User: The target is a GOLPH3/VPS74 family protein from Janibacter melonis.

Target sequence: MRTTDELFLLLTTDDGRLEGMSQRGFGLTASLLADLVEAGRLHLSDDRDPKAHLVDSSPTGDPVLDHGVLRLVQKRPGTRLSSLVADRKLNPEPLVVVRLQGAGVVGHEPKRMLGLVPDRYPTLDPGPEAHVRSRLAAVLAGAQAPSRGDATILSVLQGLGVAHRVLKAEAAGGSS

Starting minibinder: MTERERRRRERLAEFERRLEDFPAGELSRRGQPIQIAQFIYPVPDSPEEARDRVDAIRRWLRR

A model of the two together, with the target as the first chain:
């Protein structure tokens, strides 16, 4: 799974409701942008609100990352990172959902009544989320070195203001 | 102390200041993309920086 997929699962409740409608999209977009930096596609300037430059538009082979590259080709060089996080066309959620549904991890209960009953994505296979949570518990306890992806997940959850709720059990188990 | 170690310490200090300035649970609509951007930047460029980031968040979560 990609970091975007793992983050989506952490932001989905057991009954399939999604945490923070607009805020979730910002978080997933931020995770995508961080992955593009790691993949050598995006460069961020050394500022408090960094400016972004697409430095390599070649395909990564990952449909979610390549969606990001294709959208970034359309943006002006030096667009602020915060503006990209807010760009709804970057939000990878539709592609992440398709991938997780195709893998049998989540279902889909379509929205009804003109959106009064929102889309839900109930968990069909709890294994992938349980694995992510076990890994993050070990990382938070100091038993396992964090990957850059782990640091990205934690940073995005903190920036969303939900890390204390989403990872309550995982944070409580650490030594030190 | 090496130049890399000095930059690492500076980055950690700035990240910890951001944690103090933007407590969890209260986000304005206007501030959310800026706040998220502040927490993903700078992207860790070493395992040591990834550990620093995680440790800072862990300490915040346990308070």
């Amino acid at each position: 799974m990609r970091t975007t997929d793992e983050l989506f699962l952490l932001l989905t409740t057991d009954d399939g409701r999604l945490e923070g409608m607009s805020q979730r999209g910002f978080g997933l977009t931020a995770s995508l942008l961080a992955d593009l930096v790691e993949a050598g596609r995006l460069h961020l300037s050394d500022d408090r609100d960094p400016k972004a430059h697409l430095v390599d538009s070649s395909p990564t082979g990952d449909p979610v990352l390549d969606h990001g590259v294709l959208r970034l080709v359309q943006k002006r060089p030096g667009t602020r990172l915060s503006s990209l996080v807010a760009d709804r066309k970057l939000n990878p959620e539709p592609l992440v959902v398709v991938r997780l549904q195709g893998a049998g991890v989540v279902g889909h209960e379509p929205k009804r009544m003109l959106g009064l009953v929102p889309d839900r994505y109930p968990t069909l296979d709890p294994g992938p989320e349980a694995h992510v949570r076990s890994r993050l518990a070990a990382v938070l306890a100091g038993a396992q070195a964090p990957s850059r992806g782990d640091a990205t997940i934690l940073s995005v959850l903190q920036g969303l203001g939900v890390a204390h709720r989403v990872l309550k059990a995982e944070a409580a188990g650490g030594s030190s | 102390m090496t130049e890399r170690e000095r930059r690492r310490r500076e980055r950690l200090a700035e990240f910890e200041r951001r944690l103090e300035d933007f407590p969890a649970g209260e986000l304005s609509r206007r501030g959310q993309p800026i706040q998220i951007a502040q927490f993903i930047y700078p992207v860790p460029d070493s395992p040591e920086e990834a550990r620093d980031r995680v440790d800072a968040i862990r300490r915040w979560l346990r308070r």

Model: The structures and outcomes here all come from a model's predictions, not from an assay.

User: What does L19I do in the binder's first helix?

Model: Predicted binding is essentially unchanged. Leu19 rests against the target's Gln158, which isoleucine only grazes, so that contact seems to matter little. The starting design remains the reference.

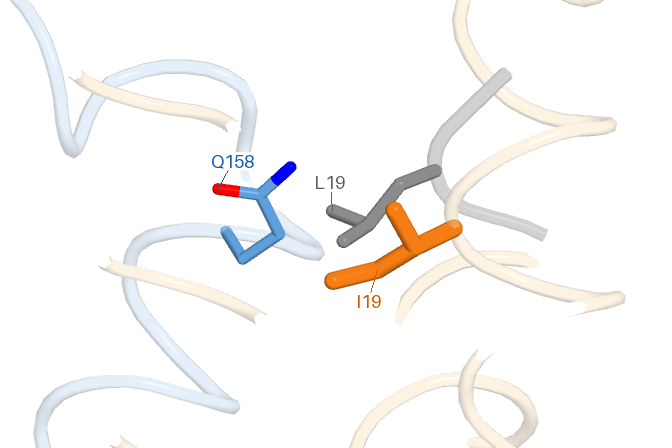
L19I beside the target's Gln158, with the old side chain gray, the new one orange and target residues blue. The close-ups each come from a single predicted structure, whose polar contacts are dashed; some don't hold up in repeat predictions, and the text doesn't count them.

User: What about A24E, V54L and R58E together?

Model: They rank far worse. Binder position 24 has no stable contact either way. In the third helix, Val54 nestles among the target's Val139, Pro146, Ala151 and Leu154, while leucine keeps only Pro146 and Leu154. Arg58 hydrogen-bonds to the target's Ser176 and Leu140 backbone, and glutamate, shorter and unable to donate such bonds, loses both. Either change could be responsible.

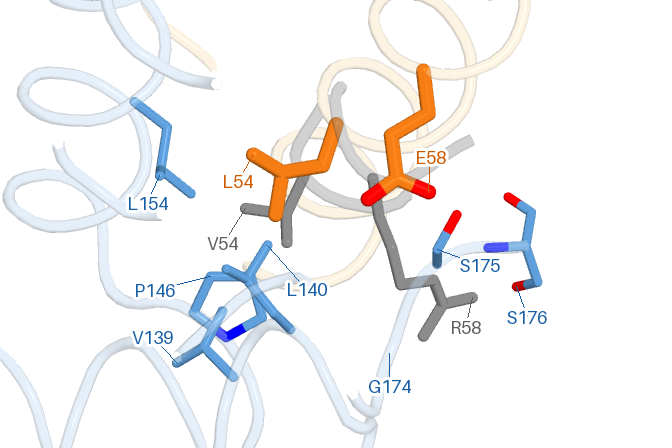
V54L and R58E with target residues including Val139, Leu140, Pro146, Leu154 and Ser176.

User: And I36K, in the second helix?

Model: The binder is much less likely to bind, by the model. Ile36 fills a hydrophobic patch formed by the target's Phe26, Val85, Gly159 and Leu160. Lysine finds no lasting contact, and the pose shifts, probably because burying a charge there is costly. New salt bridges from the binder's Arg7 and Arg11 to the target's Asp46 do not compensate.

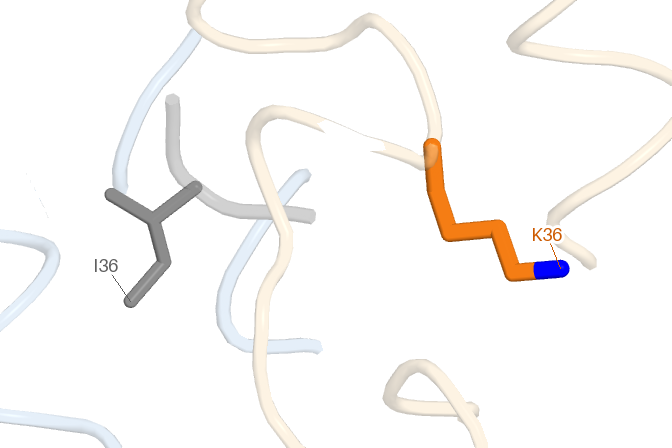
I36K with the old binder laid onto the new pose, and no target residue near enough to draw.

User: How do P33L, A37W and V54W fare?

Model: The combination is predicted to be strongly deleterious, and the model cannot place the binder reliably. In the reference, Pro33 lies against the target's Phe26, Val85 and Ala86, Ala37 against Leu81 and Ser82, and Val54 against the patch around Pro146. All the replacements are larger, so crowding is plausible, though none can be singled out.

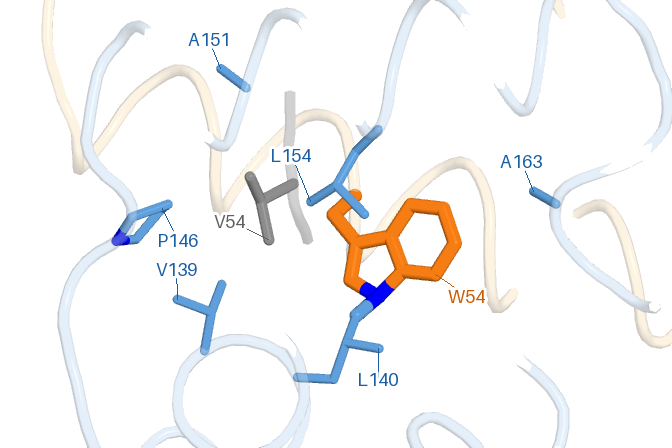
V54W with target residues including Val139, Pro146, Ala151 and Leu154.

User: What happens with A24L, Q35L and R53M?

Model: Predicted binding is reduced. Binder residue 24 stays clear of the target. Gln35 hydrogen-bonds to the target's Gly159 backbone and Arg53 to its Ser155, and the nonpolar replacements merely brush those residues. The backbone bond from the binder's Phe39 to Ser155 also goes. The combined loss of polar contacts may explain the drop.

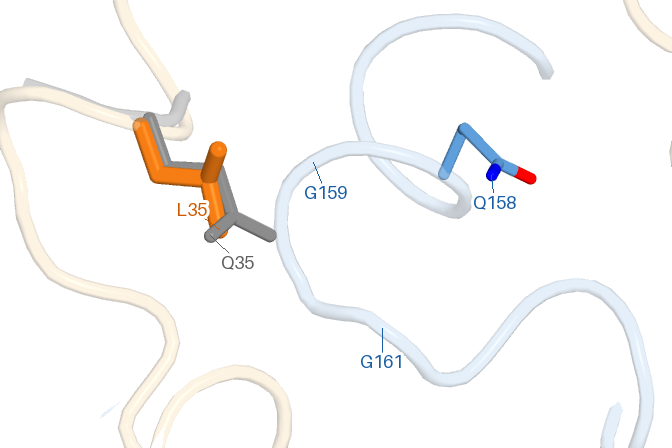
Q35L near the target's Gln158, Gly159 and Gly161.

User: What does I36M do?

Model: It is predicted to be neutral. Methionine keeps the target's Val85, Gly159 and Leu160, and trades Phe26 for Gly27, Ala30 and Val156. The binder's Gln35 loses its hold on Gly159 at no net cost. The patch appears to accept more than one hydrophobic shape.

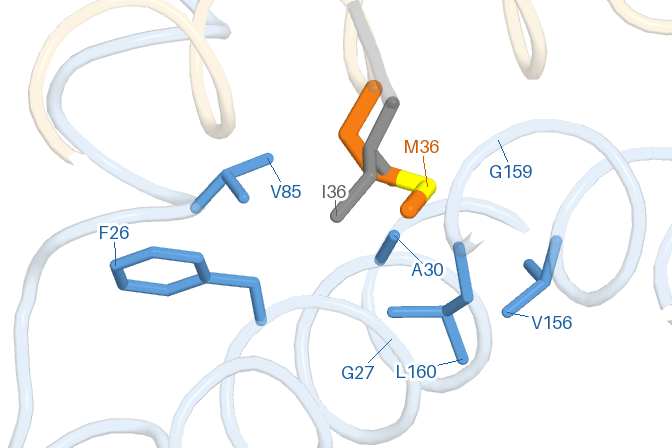
I36M among target residues including Phe26, Ala30, Val85, Val156 and Leu160.

User: And Y41E, in the loop after that helix?

Model: It ranks about level with the reference. Tyr41 lies against the target's Leu44, Ser45, Asp46 and Pro50, hydrogen-bonding to Asp46 and the Ser45 backbone. Glutamate keeps only Pro50 and brings its negative charge near Asp46. A new salt bridge from the binder's Arg7 to Asp46 may offset this, but the tyrosine looks less important than its contacts suggest.

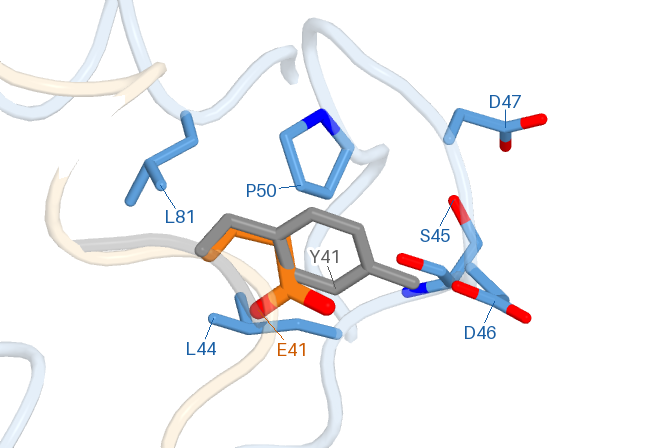
Y41E with target residues including Leu44, Ser45, Asp46 and Pro50.

User: How about F22L, A24P and I36V?

Model: Predicted binding stays much the same. The binder's loop residues Phe22 and Ala24 have no consistent target contact; Leu22 just reaches Gln158, and Pro24 gains nothing. Val36 gives up the target's Gly159 but retains Phe26, Val85 and Leu160, so a smaller hydrophobic residue seems adequate.

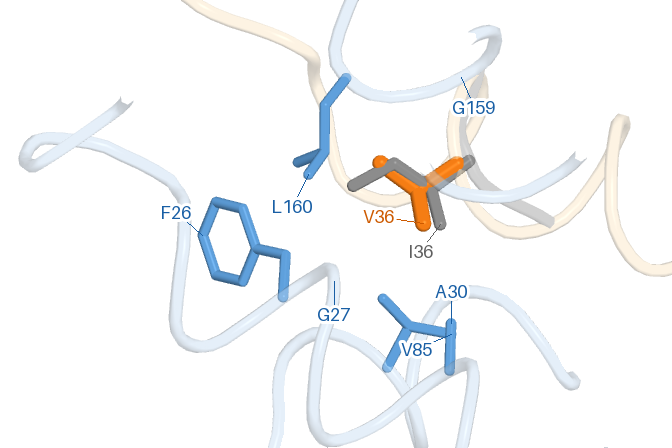
I36V with target residues including Phe26, Val85, Gly159 and Leu160.

User: What comes of A24E, F39Y and R53M?

Model: Predicted binding falls sharply. Glu24 remains off the interface. Tyr39 sits against the target's Gln158 and Gly159 as phenylalanine does, but lacks its backbone hydrogen bond to Ser155, and Met53 loses arginine's bond to that serine. The binder's Tyr41 also slips from the target's Leu44 and Ser45. These changes do not clearly account for so large a drop.

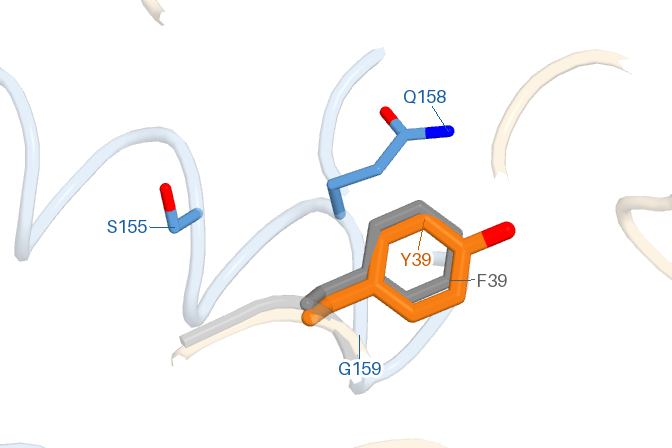
F39Y beside the target's Ser155, Gln158 and Gly159.

User: What is the effect of D45G?

Model: The ranking hardly moves. The binder's loop residue Asp45 hydrogen-bonds to the target's Arg148 through its backbone, and glycine does the same, so the side chain appears dispensable.

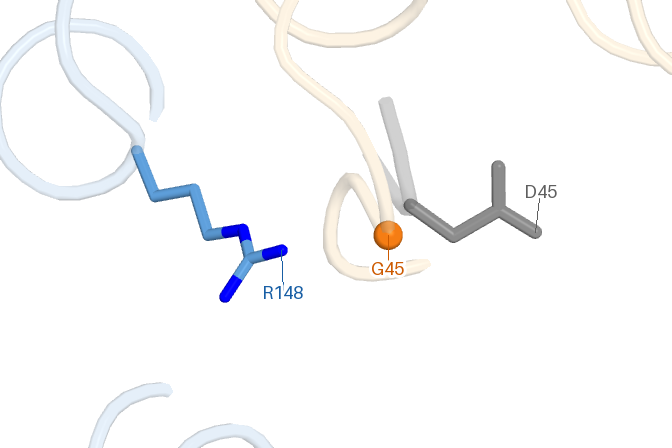
D45G next to the target's Arg148.

User: And A50M, R53H and V54Y, all in the third helix?

Model: The model finds binding far less likely and settles on no trustworthy pose. In the reference, Ala50 skims the target's Pro146, Ser147 and Ala151, Arg53 bonds to Ser155, and Val54 fits beside Pro146 and Leu154. Methionine and tyrosine may be too bulky for this face, although the effect of each mutation is unresolved.

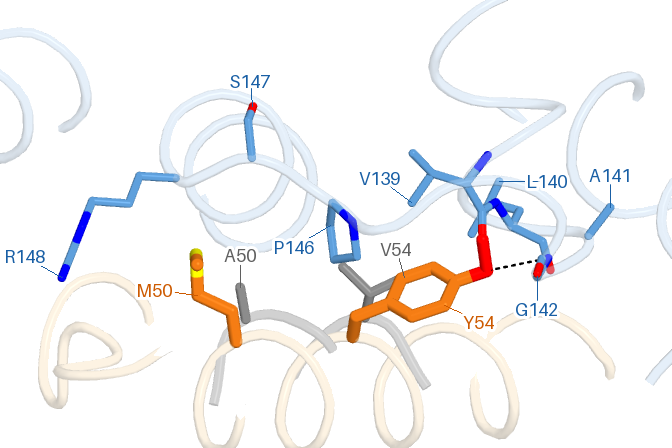
V54Y and A50M with target residues including Val139, Leu140, Pro146 and Ser147.

User: What does Q32L do?

Model: Predicted binding is improved. Gln32, in the second helix, contacts the target's Gln23 and Phe26. Leucine keeps both and adds Leu160, probably extending the hydrophobic cluster around binder residue 36. Q32L is carried forward, and this design becomes the reference.

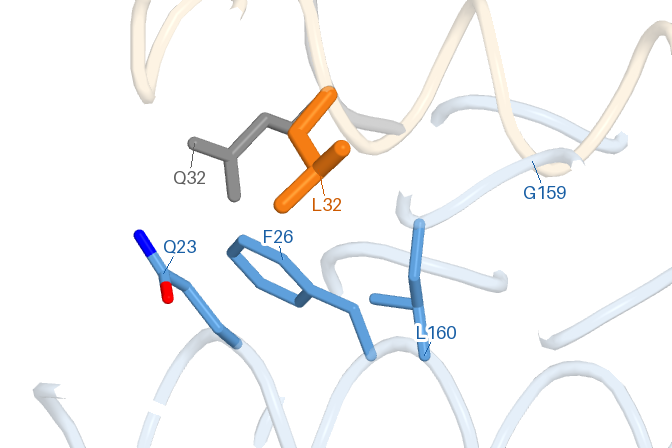
Q32L with the target's Gln23, Phe26, Gly159 and Leu160.

User: How do F22L, I34L and V43P compare with that?

Model: They rank worse. Phe22 now contacts the target's Gly161, which leucine leaves. Leu34 keeps isoleucine's contact with the target's Ser82 and adds Asp49. In the loop, Pro43 largely loses valine's hold on the target's Ala34 and Val37. The binder's Phe39 and Arg53 also lose their hydrogen bonds to Ser155, and its Arg18 approaches the target's like-charged Arg48. No single cause stands out, and the reference stays.

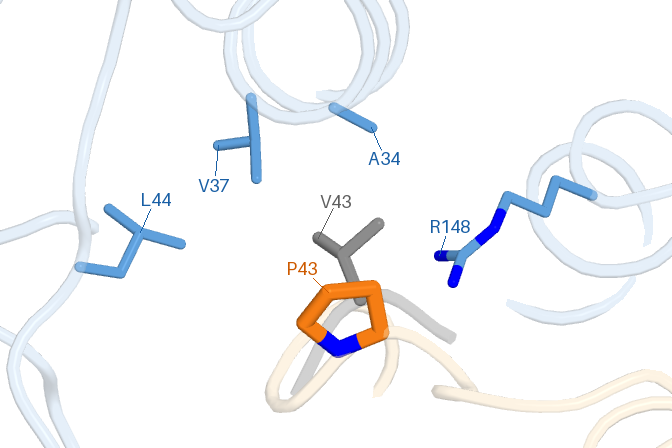
V43P near the target's Ala34, Val37, Leu44 and Arg148.

User: What about P33G, I36V and V43P?

Model: This set is predicted to be beneficial. Gly33 only skims the target surface around Phe26 and Val85 that proline covers. Val36 keeps Val85, Gly159 and Leu160, and Pro43 withdraws from the target's Ala34 and Val37. Meanwhile, the binder's Arg29 gains Phe26, though near the like-charged Arg88, and its Ile40 gains Val156.

Smaller side chains may let the helix settle differently, but no mutation can take the credit alone. The binder's Arg53 loses its bond to Ser155 here too, so that bond seems inessential. All three mutations join Q32L in the new reference.

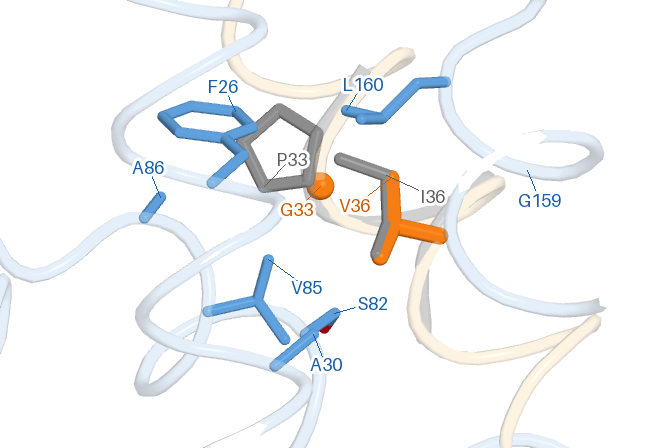
I36V and P33G with target residues including Phe26, Val85, Ala86 and Leu160.

User: What happens with F22E, G33S and L61D?

Model: Predicted binding is greatly reduced. Glu22 swaps phenylalanine's packing against the target's Gln158 and Gly161 for a hydrogen bond to Gln158, and Ser33 makes closer contact with Phe26 and Val85. Leu61, near the end of the third helix, lies against the target's Ala163, His164 and Ala171, a grip that aspartate almost entirely loses. Charge on that largely nonpolar surface is a likely cause, though it is not tested alone.

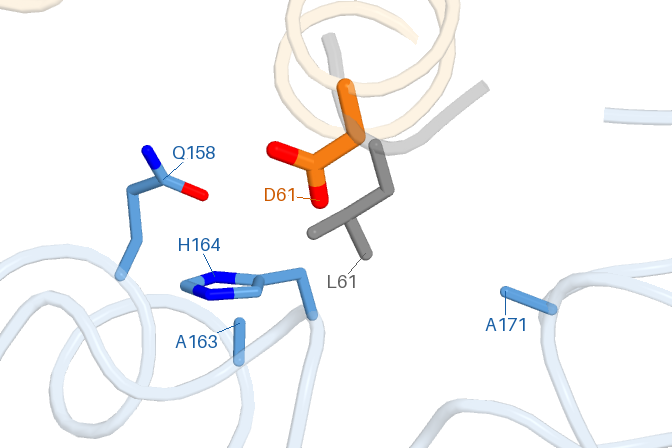
L61D with the target's Gln158, Ala163, His164 and Ala171.

User: And R18M, V36L and I57V?

Model: The design ranks worse than the reference. Arg18 only brushes the target's Arg48, and methionine has no stable partner. Leu36 adds the target's Phe26 and Val156, but the binder's Ile40 loses Val156. In the third helix, shortening Ile57 to valine removes its contact with the target's Leu154. Those losses may outweigh the gains.

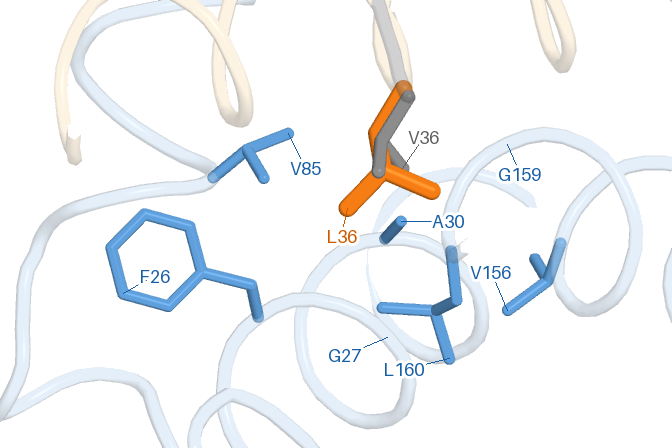
V36L among target residues including Phe26, Val85, Val156 and Leu160.

User: Which design is best overall?

Model: The one carrying Q32L, P33G, I36V and V43P, which ranks better than the start and has a confidently predicted interface.

Its sequence is: MTERERRRRERLAEFERRLEDFPAGELSRRGLGIQVAQFIYPPPDSPEEARDRVDAIRRWLRR

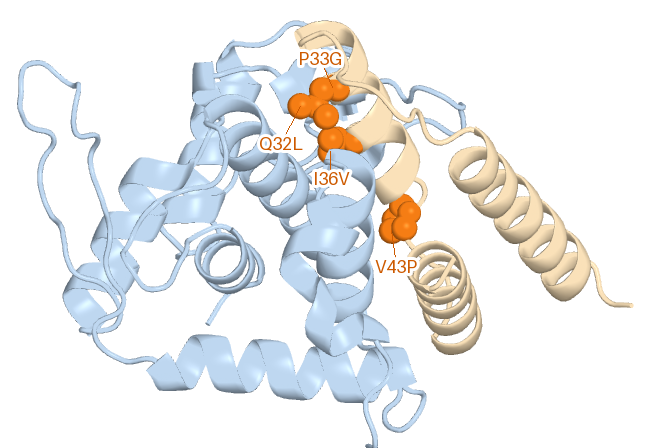
The final complex, with the target pale blue, the binder pale orange and side chains that differ from the start as orange spheres.

User: What does this target want from a binder?

Model: The predictions favor hydrophobic contact from the binder's second and third helices. The clearest lessons concern the target's Phe26, Val85 and Leu160: leucine beats glutamine at binder position 32, and position 36 accepts isoleucine, methionine or valine but not lysine. The best design also has a small Gly33 and Ala37, with Ile40 against the target's Leu81 and Val156.

In the third helix, the evidence comes from combined mutations. It favors a compact Val54 and a full-length Ile57 against the target's Leu154, Arg58 bonding to the Leu140 backbone, and a nonpolar Leu61 by Ala163 and Ala171. Binder positions 19, 41 and 45 look more forgiving. The changes to avoid are charge in the hydrophobic patches, added bulk at tight positions such as 54, and removing several hydrogen bonds at once.